Client: How does a binder grip a surface where hydrophobic patches lie among charges of both signs? That is the problem at this site on a BadM/Rrf2 family transcriptional regulator from Alphaproteobacteria.

The target is: MRLTQFTDFGLRALMRLAGAPDRAFATAELAREFGISRHHLAKVVARLASAGLVRTRRGGGGGLSLARPPEKITLGEVVRLLEADQALVECFATTGGGCTLLPDCRLKGRLARAEIAFLAELDRSTLADCAWKPRTA

The starting minibinder, of 74 residues, is: SAEFDQAMINIASHAMYLKNHPERVDFTVKFLRKRYSRKLNKRLLREADSFVENGILPKEHVEAAKELLRKILQ

Folding the sequences together gives this model.
Amino acid sequence: MRLTQFTDFGLRALMRLAGAPDRAFATAELAREFGISRHHLAKVVARLASAGLVRTRRGGGGGLSLARPPEKITLGEVVRLLEADQALVECFATTGGGCTLLPDCRLKGRLARAEIAFLAELDRSTLADCAWKPRTA
Amino acid sequence: SAEFDQAMINIASHAMYLKNHPERVDFTVKFLRKRYSRKLNKRLLREADSFVENGILPKEHVEAAKELLRKILQ
């Protein structure tokens, strides 16, 4: 199973914030660290804020931090909130379950359970467990 | 439809997560109200048992999803 590039950058931002939970980050700073455009990161940050995963402080988007303690945010929760419009397996993404395989219901049921199990496994880990610091930390 | 089936799977996944995270229920209800139309949520609740009958989701997951859907529709 694959996560979107958007969710990948969202997770990277959250792991970076979890690695220094007592400071706020400028979005330009994070864009520079990740080697992506400020514009791309701004879209990611907007989605993280909409998902209730980050907060901005006074002074606008220059003060980005986690909305909740990193030990209380599971990886599964993050993926559920960020992958809201995406099927985690191709069968559900193509035709609303009308794939060419027969019988559809049997394969569809197996894939649905696998998707739920994937997210349940990610619920065993928190942002605190995956916190990331650059070498200078 | 793609949206219908995936919405049920998503709601069931949230519902199972919430069993161990009851403090997240209110946020998740608000999140899912914004994500899915009231019409879709009503249809999902009405047809939820078909997901068990058709072997798509286990009974426990469907029952948890129904409980969450009732809260969404309050």
């Amino acid at each position: 199973m694959r996560l979107t590039q958007f969710t990948d950058f969202g997770l990277r931002a959250l792991m970076r914030l979890a690695g220094a939970p007592d400071r706020a980050f400028a979005t330009a700073e994070l864009a520079r660290e990740f080697g992506i455009s400020r514009h791309h990161l701004a879209k990611v940050v907007a989605r993280l804020a909409s998902a209730g995963l980050v907060r901005t402080r006074r002074g606008g988007g220059g003060g980005l931090s986690l909305a909740r303690p990193p030990e209380k945010i599971t990886l599964g929760e993050v993926v559920r909130l960020l992958e809201a419009d995406q099927a985690l397996v191709e069968c559900f993404a193509t035709t609303g379950g009308g794939c060419t395989l027969l019988p559809d219901c049997r394969l569809k049921g197996r894939l649905a359970r696998a998707e739920i199990a994937f997210l349940a496994e990610l619920d065993r880990s928190t942002l605190a467990d995956c916190a990331w610091k650059p070498r200078t930390a | 439809s793609a949206e219908f089936d995936q919405a049920m799977i998503n709601i069931a996944s949230h519902a199972m997560y919430l069993k161990n995270h009851p403090e997240r229920v209110d946020f998740t209800v608000k999140f899912l109200r914004k994500r899915y139309s009231r019409k879709l949520n009503k249809r999902l609740l009405r047809e939820a048992d078909s997901f068990v009958e058709n072997g798509i989701l286990p009974k426990e997951h469907v029952e948890a999803a129904k409980e969450l859907l009732r809260k969404i529709l309050q």

Consultant: It has to cover the greasy patches while leaving the charges either paired or in water. At the start, binder I9 lies against target F92, A112 and I116, while binder Y17 and R24 engage target E77. All the structures and outcomes here are model predictions, untested by experiment.

Client: What does R24→K do to that baseline?

Consultant: The mutant ranks far lower. Arginine on binder helix 2 forms a salt bridge with target E77 and rests against target R68 despite their like charge. With lysine, the model finds no reliable placement for the binder, suggesting that arginine's reach or flat guanidinium group matters beyond its charge.

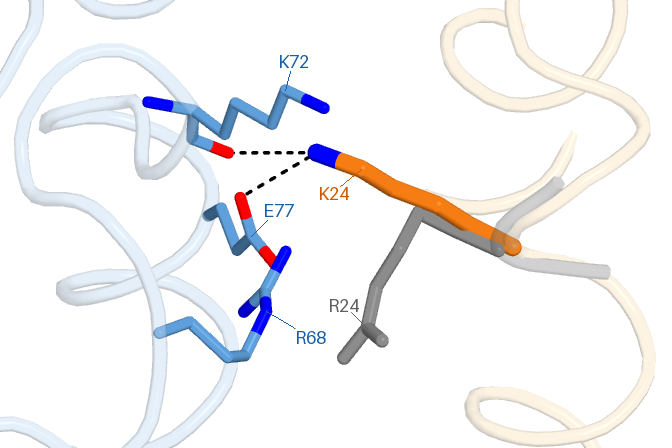
R24→K near target R68, K72 and E77, with the old side chain gray, the new one orange and target residues blue. Dashes in these pictures mark polar contacts in a single prediction; the text follows the consensus of the predictions, so the two can differ.

Client: And I9→Y together with H21→Y?

Consultant: By the model, this one is far less likely to bind. Its pose is uncertain. Tyrosine may be too bulky for the hydrophobic patch that holds I9 of binder helix 1, whereas binder loop residue H21 only grazes target T74, but their effects cannot be separated.

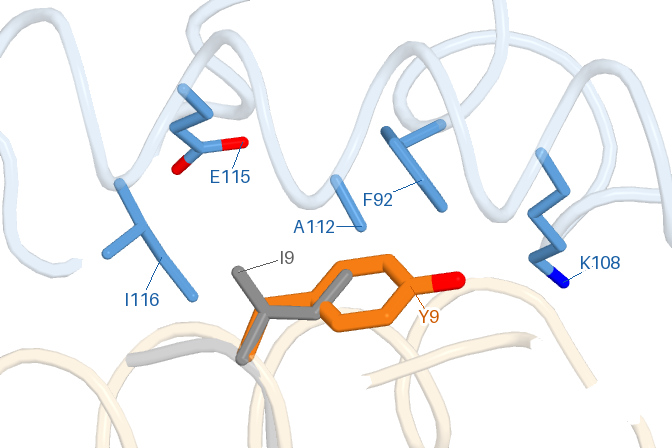
I9→Y, laid onto the earlier design's pose, near target F92, A112 and I116.

Client: How about R24→N?

Consultant: It ranks far below the baseline, with no dependable pose. Asparagine is neutral and short, so it cannot reproduce the salt bridge to target E77.

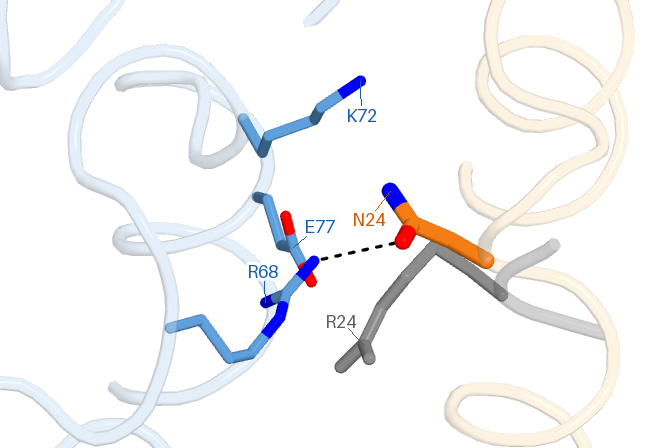
R24→N beside target R68, K72 and E77.

Client: What happens with Y17→K?

Consultant: The modelled interface deteriorates sharply. Tyrosine on binder helix 1 hydrogen-bonds to target E77 and also lies against T74, R80 and D123. Lysine might seem suited to those acids, but the docking becomes uncertain, so charge apparently cannot replace the ring and hydroxyl.

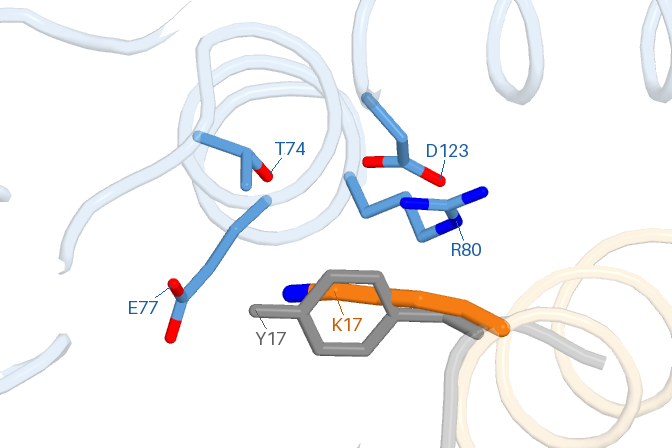
Y17→K among target T74, E77, R80 and D123.

Client: What about N41→L?

Consultant: The ranking hardly moves, and the substitution is not kept. Neither side chain at this position on binder helix 3 makes lasting contact with the target.

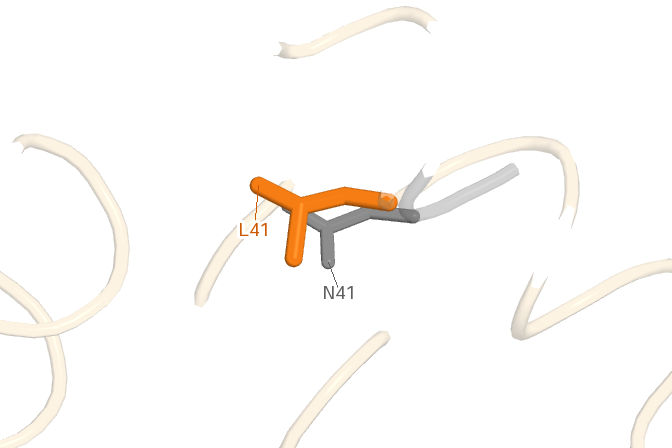
N41→L, with no target residue near enough to draw.

Client: Suppose E3→N comes with I56→W?

Consultant: The modelled interface improves, and this mutant becomes the baseline. In a binder loop, tryptophan covers target K108 as well as G109, which isoleucine already touches. Binder position 3 has no steady contact either way. Elsewhere, binder I9 gains target E115 and binder Y17 loses target T74. This pair alone cannot show which substitution helps.

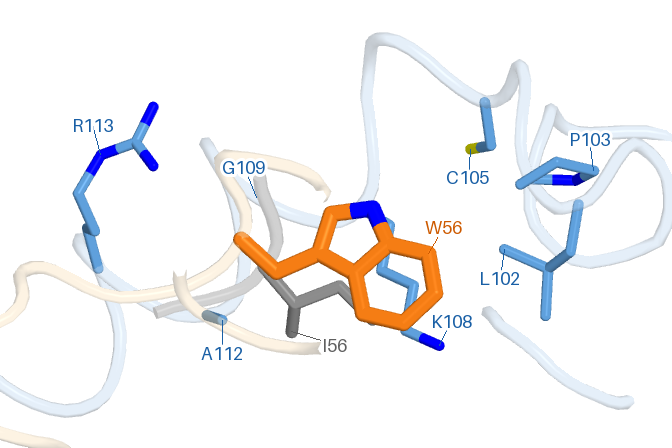
I56→W near target C105, K108, G109 and R113.

Client: Then what does reverting with W56→I do?

Consultant: It ranks about level, so W56 stays. Isoleucine only brushes target K108, G109, A112 and R113, yet the looser packing costs little. That hints that binder N3 contributes to the earlier gain, though its contacts do not explain how.

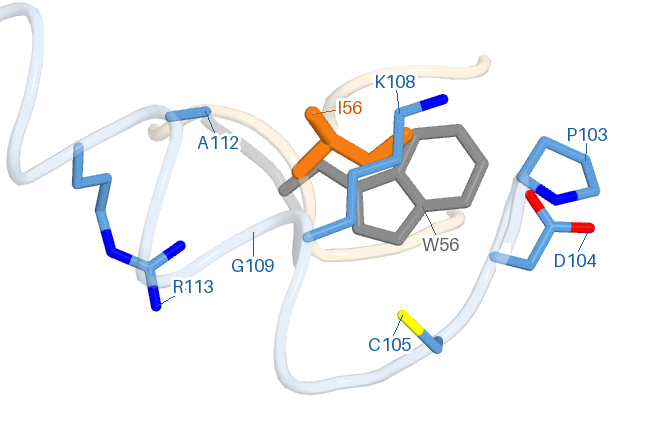
W56→I near target K108, G109, A112 and R113.

Client: How do F27→L and L57→Y fare together?

Consultant: Predicted binding becomes far less likely. F27 on binder helix 2 covers target A51, G52 and L81, while binder loop residue L57 skims target A112, R113 and I116. The mutant has no trustworthy pose; the lost ring, the added bulk or both could be responsible.

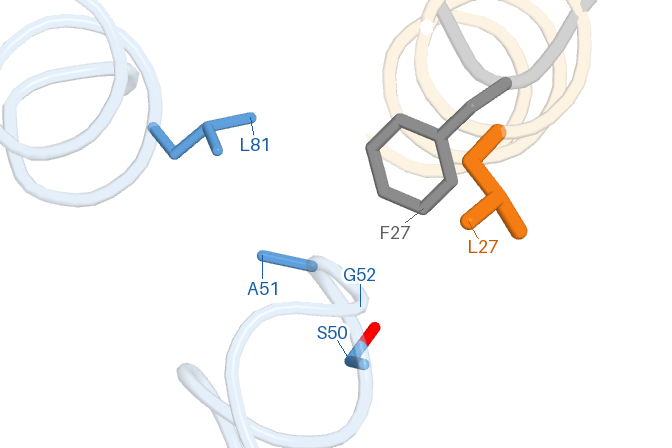
F27→L beside target S50, A51, G52 and L81.

Client: And Q6→L?

Consultant: That ranks far lower. Glutamine on binder helix 1 sits against target A87 and hydrogen-bonds to E115. Leucine cannot make that bond and scarcely reaches A87. Binder D5 and I9 also lose their packing against target K108 and E115 respectively, so the amide probably helps seat this stretch of helix.

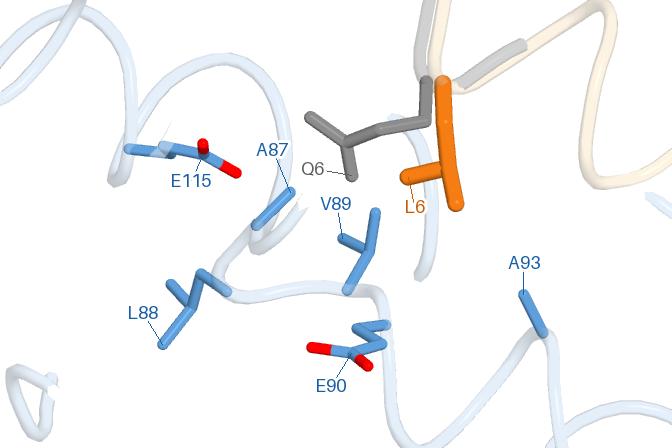
Q6→L near target A87, L88 and E115.

Client: What does an aromatic ring do, as in R24→Y?

Consultant: The ranking falls steeply, and the model cannot settle on a pose. Tyrosine offers a flat surface but no positive charge for target E77. Taken with lysine and asparagine, this suggests that the position needs arginine's shape and charge together.

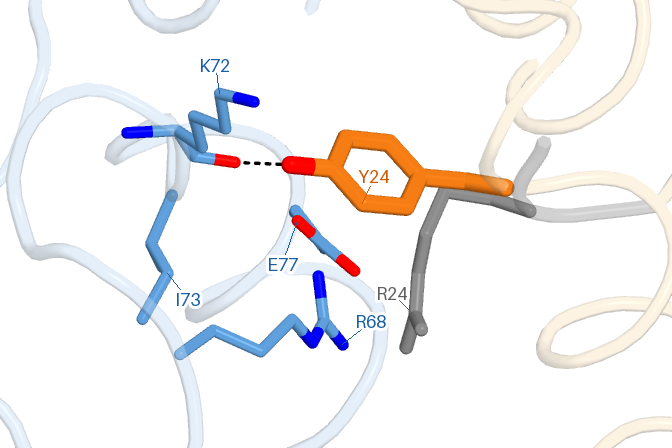
R24→Y near target R68, K72, I73 and E77.

Client: What if Y17→S accompanies R24→N?

Consultant: The mutant ranks lower. Binder S17 hydrogen-bonds to target R80 and D123, and binder N24 to target R68, but both positions let go of target E77. New contacts elsewhere, including binder N3 against target A93, apparently do not compensate. Fresh hydrogen bonds need not make a better interface.

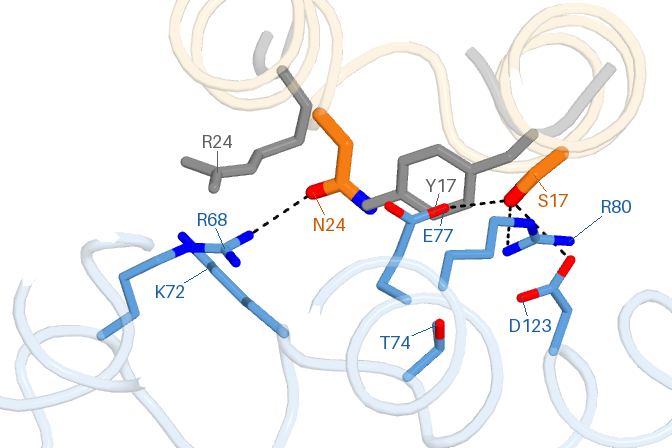
Y17→S and R24→N near target R68, E77, R80 and D123.

Client: Where does R70→K land?

Consultant: It roughly ties with the baseline and is not adopted. The charge is conserved, and neither residue on binder helix 4 holds a target contact. Binder R35 gains packing against target D85 without evident benefit.

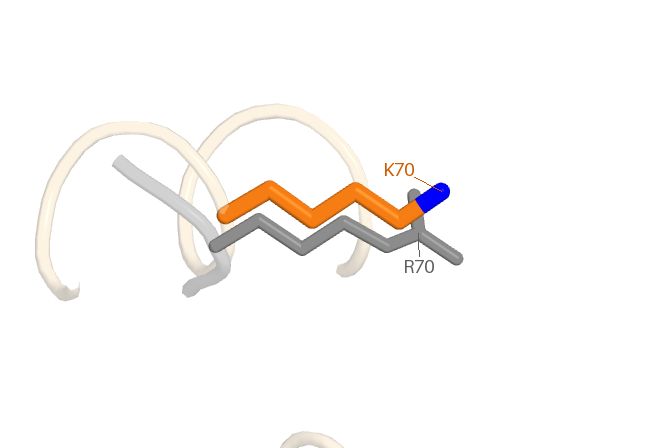
R70→K, with no target residue close enough to show.

Client: And R35→K combined with W56→I?

Consultant: By the model, binding is about as likely as before, so the baseline stands. Lysine on binder helix 2 keeps the salt bridge to target D85 and the packing against A84, losing arginine's hydrogen bond to the A84 backbone. Isoleucine still meets target K108. Both positions seem to allow some latitude.

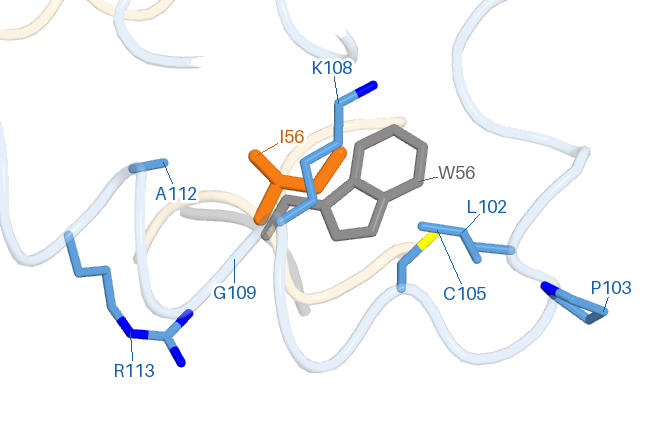
W56→I beside target C105, K108 and G109.

Client: What comes of T28→Y?

Consultant: This mutant ranks higher and is the new baseline. Threonine on binder helix 2 has no steady partner, whereas tyrosine reaches target L81 and E77, hydrogen-bonding to the latter. A ring with a polar tip suits a leucine beside an acid. That seems to outweigh the packing lost by binder Y17, F27 and F31 against target R80, L81 and A84 respectively.

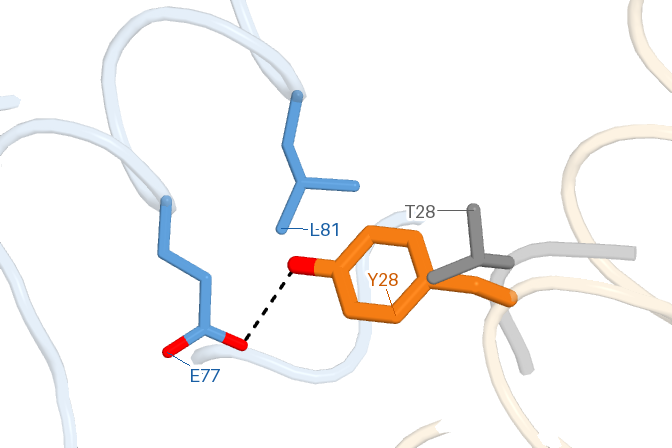
T28→Y beside target E77 and L81.

Client: How does S13→E compare?

Consultant: It ranks far lower. Serine on binder helix 1 hydrogen-bonds to target R80. Glutamate has a backbone hydrogen bond there, but presses against target L119 and the similarly charged E115. Binder Q6 loses its bond to target E115, and binder I9 leaves target E115 and I116. Repulsion, crowding or both may be at work.

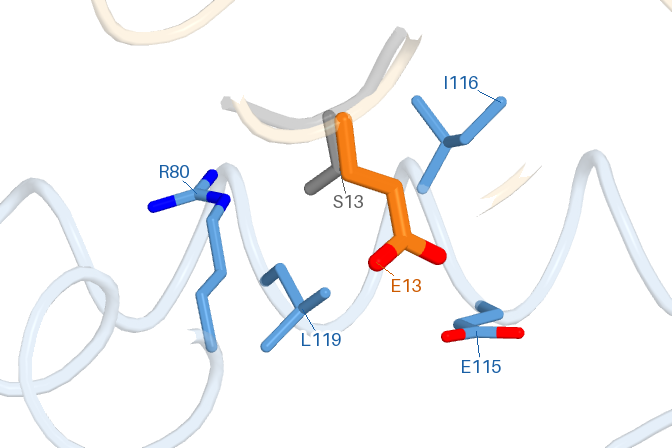
S13→E among target R80, E115, I116 and L119.

Client: What about Y36→V?

Consultant: The modelled interface deteriorates. This binder loop tyrosine only grazes target D85, and valine has no steady contact. Neighbouring binder R35 loses its salt bridge to target D85 and bonds to target S50, so the ring may help indirectly by positioning that arginine.

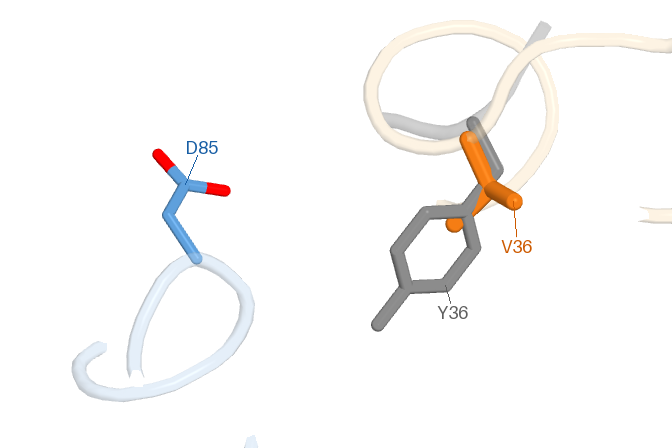
Y36→V near target D85.

Client: And an uncharged replacement, S13→I?

Consultant: The model makes it far less likely to bind. Isoleucine trades the hydrogen bond for packing against target R80, E115, I116 and L119, while binder I9 again loses target E115 and I116. Since both an acidic and a hydrophobic replacement disturb I9, size is a plausible shared cause.

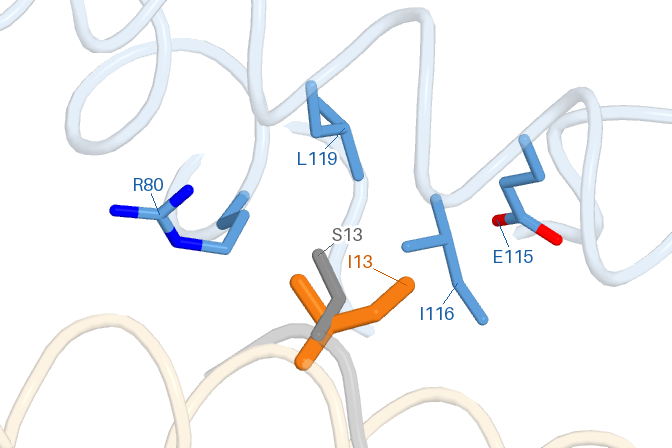
S13→I among target R80, E115, I116 and L119.

Client: What follows from I9→A with Y17→N?

Consultant: There is a large drop in rank. Alanine keeps target F92 but loses A112, E115 and I116; asparagine touches target R80 instead of bonding to E77. Binder Q6 also loses its bond to target E115, although binder N3 gains contacts along target F92 to T94. Either smaller side chain could account for the drop.

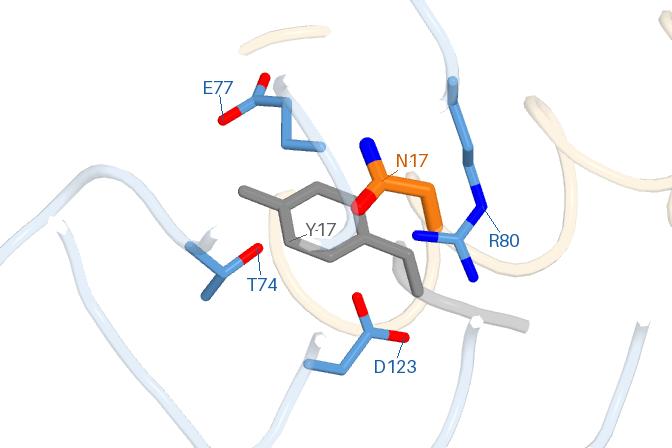
Y17→N near target T74, E77, R80 and D123.

Client: How does A12→V fare?

Consultant: The modelled interface improves, and the substitution is kept. Alanine on binder helix 1 hardly reaches target I116, while valine settles against it, probably filling a small gap. Binder S1 and N3 gain hydrogen bonds to target T94 and C91 respectively, which may also help. Binder D5, P58 and H61 give up some packing.

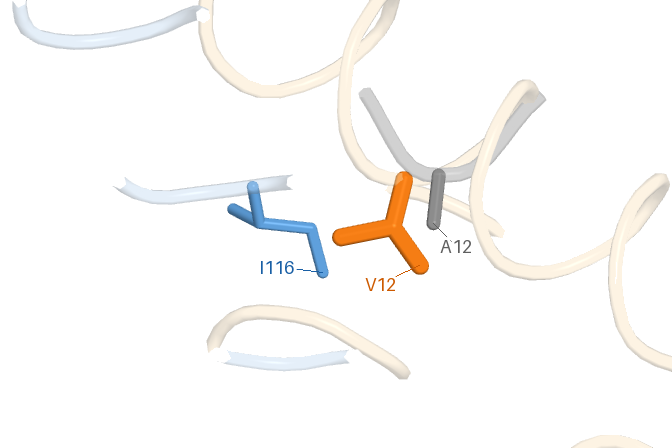
A12→V beside target I116.

Client: Which design comes out best overall?

Consultant: The one carrying E3→N, A12→V, T28→Y and I56→W. It ranks far above the start, and its interface is confidently predicted.

Its sequence is: SANFDQAMINIVSHAMYLKNHPERVDFYVKFLRKRYSRKLNKRLLREADSFVENGWLPKEHVEAAKELLRKILQ

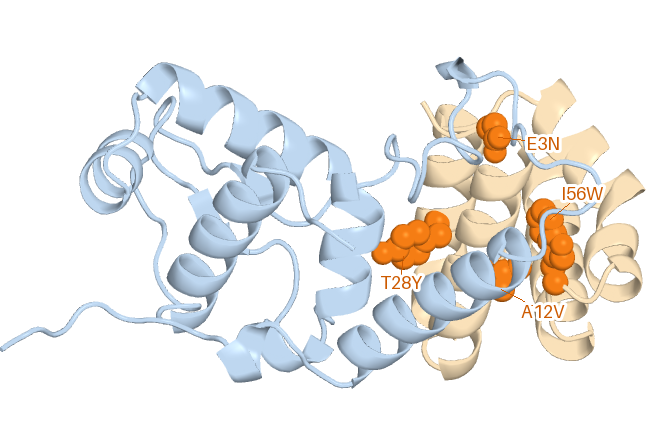
The whole final complex, with the target pale blue, the binder pale orange and side chains that differ from the start as orange spheres.

Client: So what does this target want from a binder?

Consultant: The predictions favor medium-sized hydrophobic side chains at binder I9 and V12, together covering target F92, A112 and I116. Around them, they favor precise polar partners: binder Q6 for target E115, and a small binder S13 for target R80. Target E77 is best served by arginine at binder position 24 and tyrosines at 17 and 28. There is more freedom at binder position 35, where arginine or lysine pairs with target D85, and at 56, where tryptophan or isoleucine meets target K108.

They argue against replacing binder R24 or Y17, enlarging S13, making Q6 hydrophobic or trimming Y36 to valine. Keeping binder I9 and F27 also looks prudent, though that evidence comes only from paired substitutions.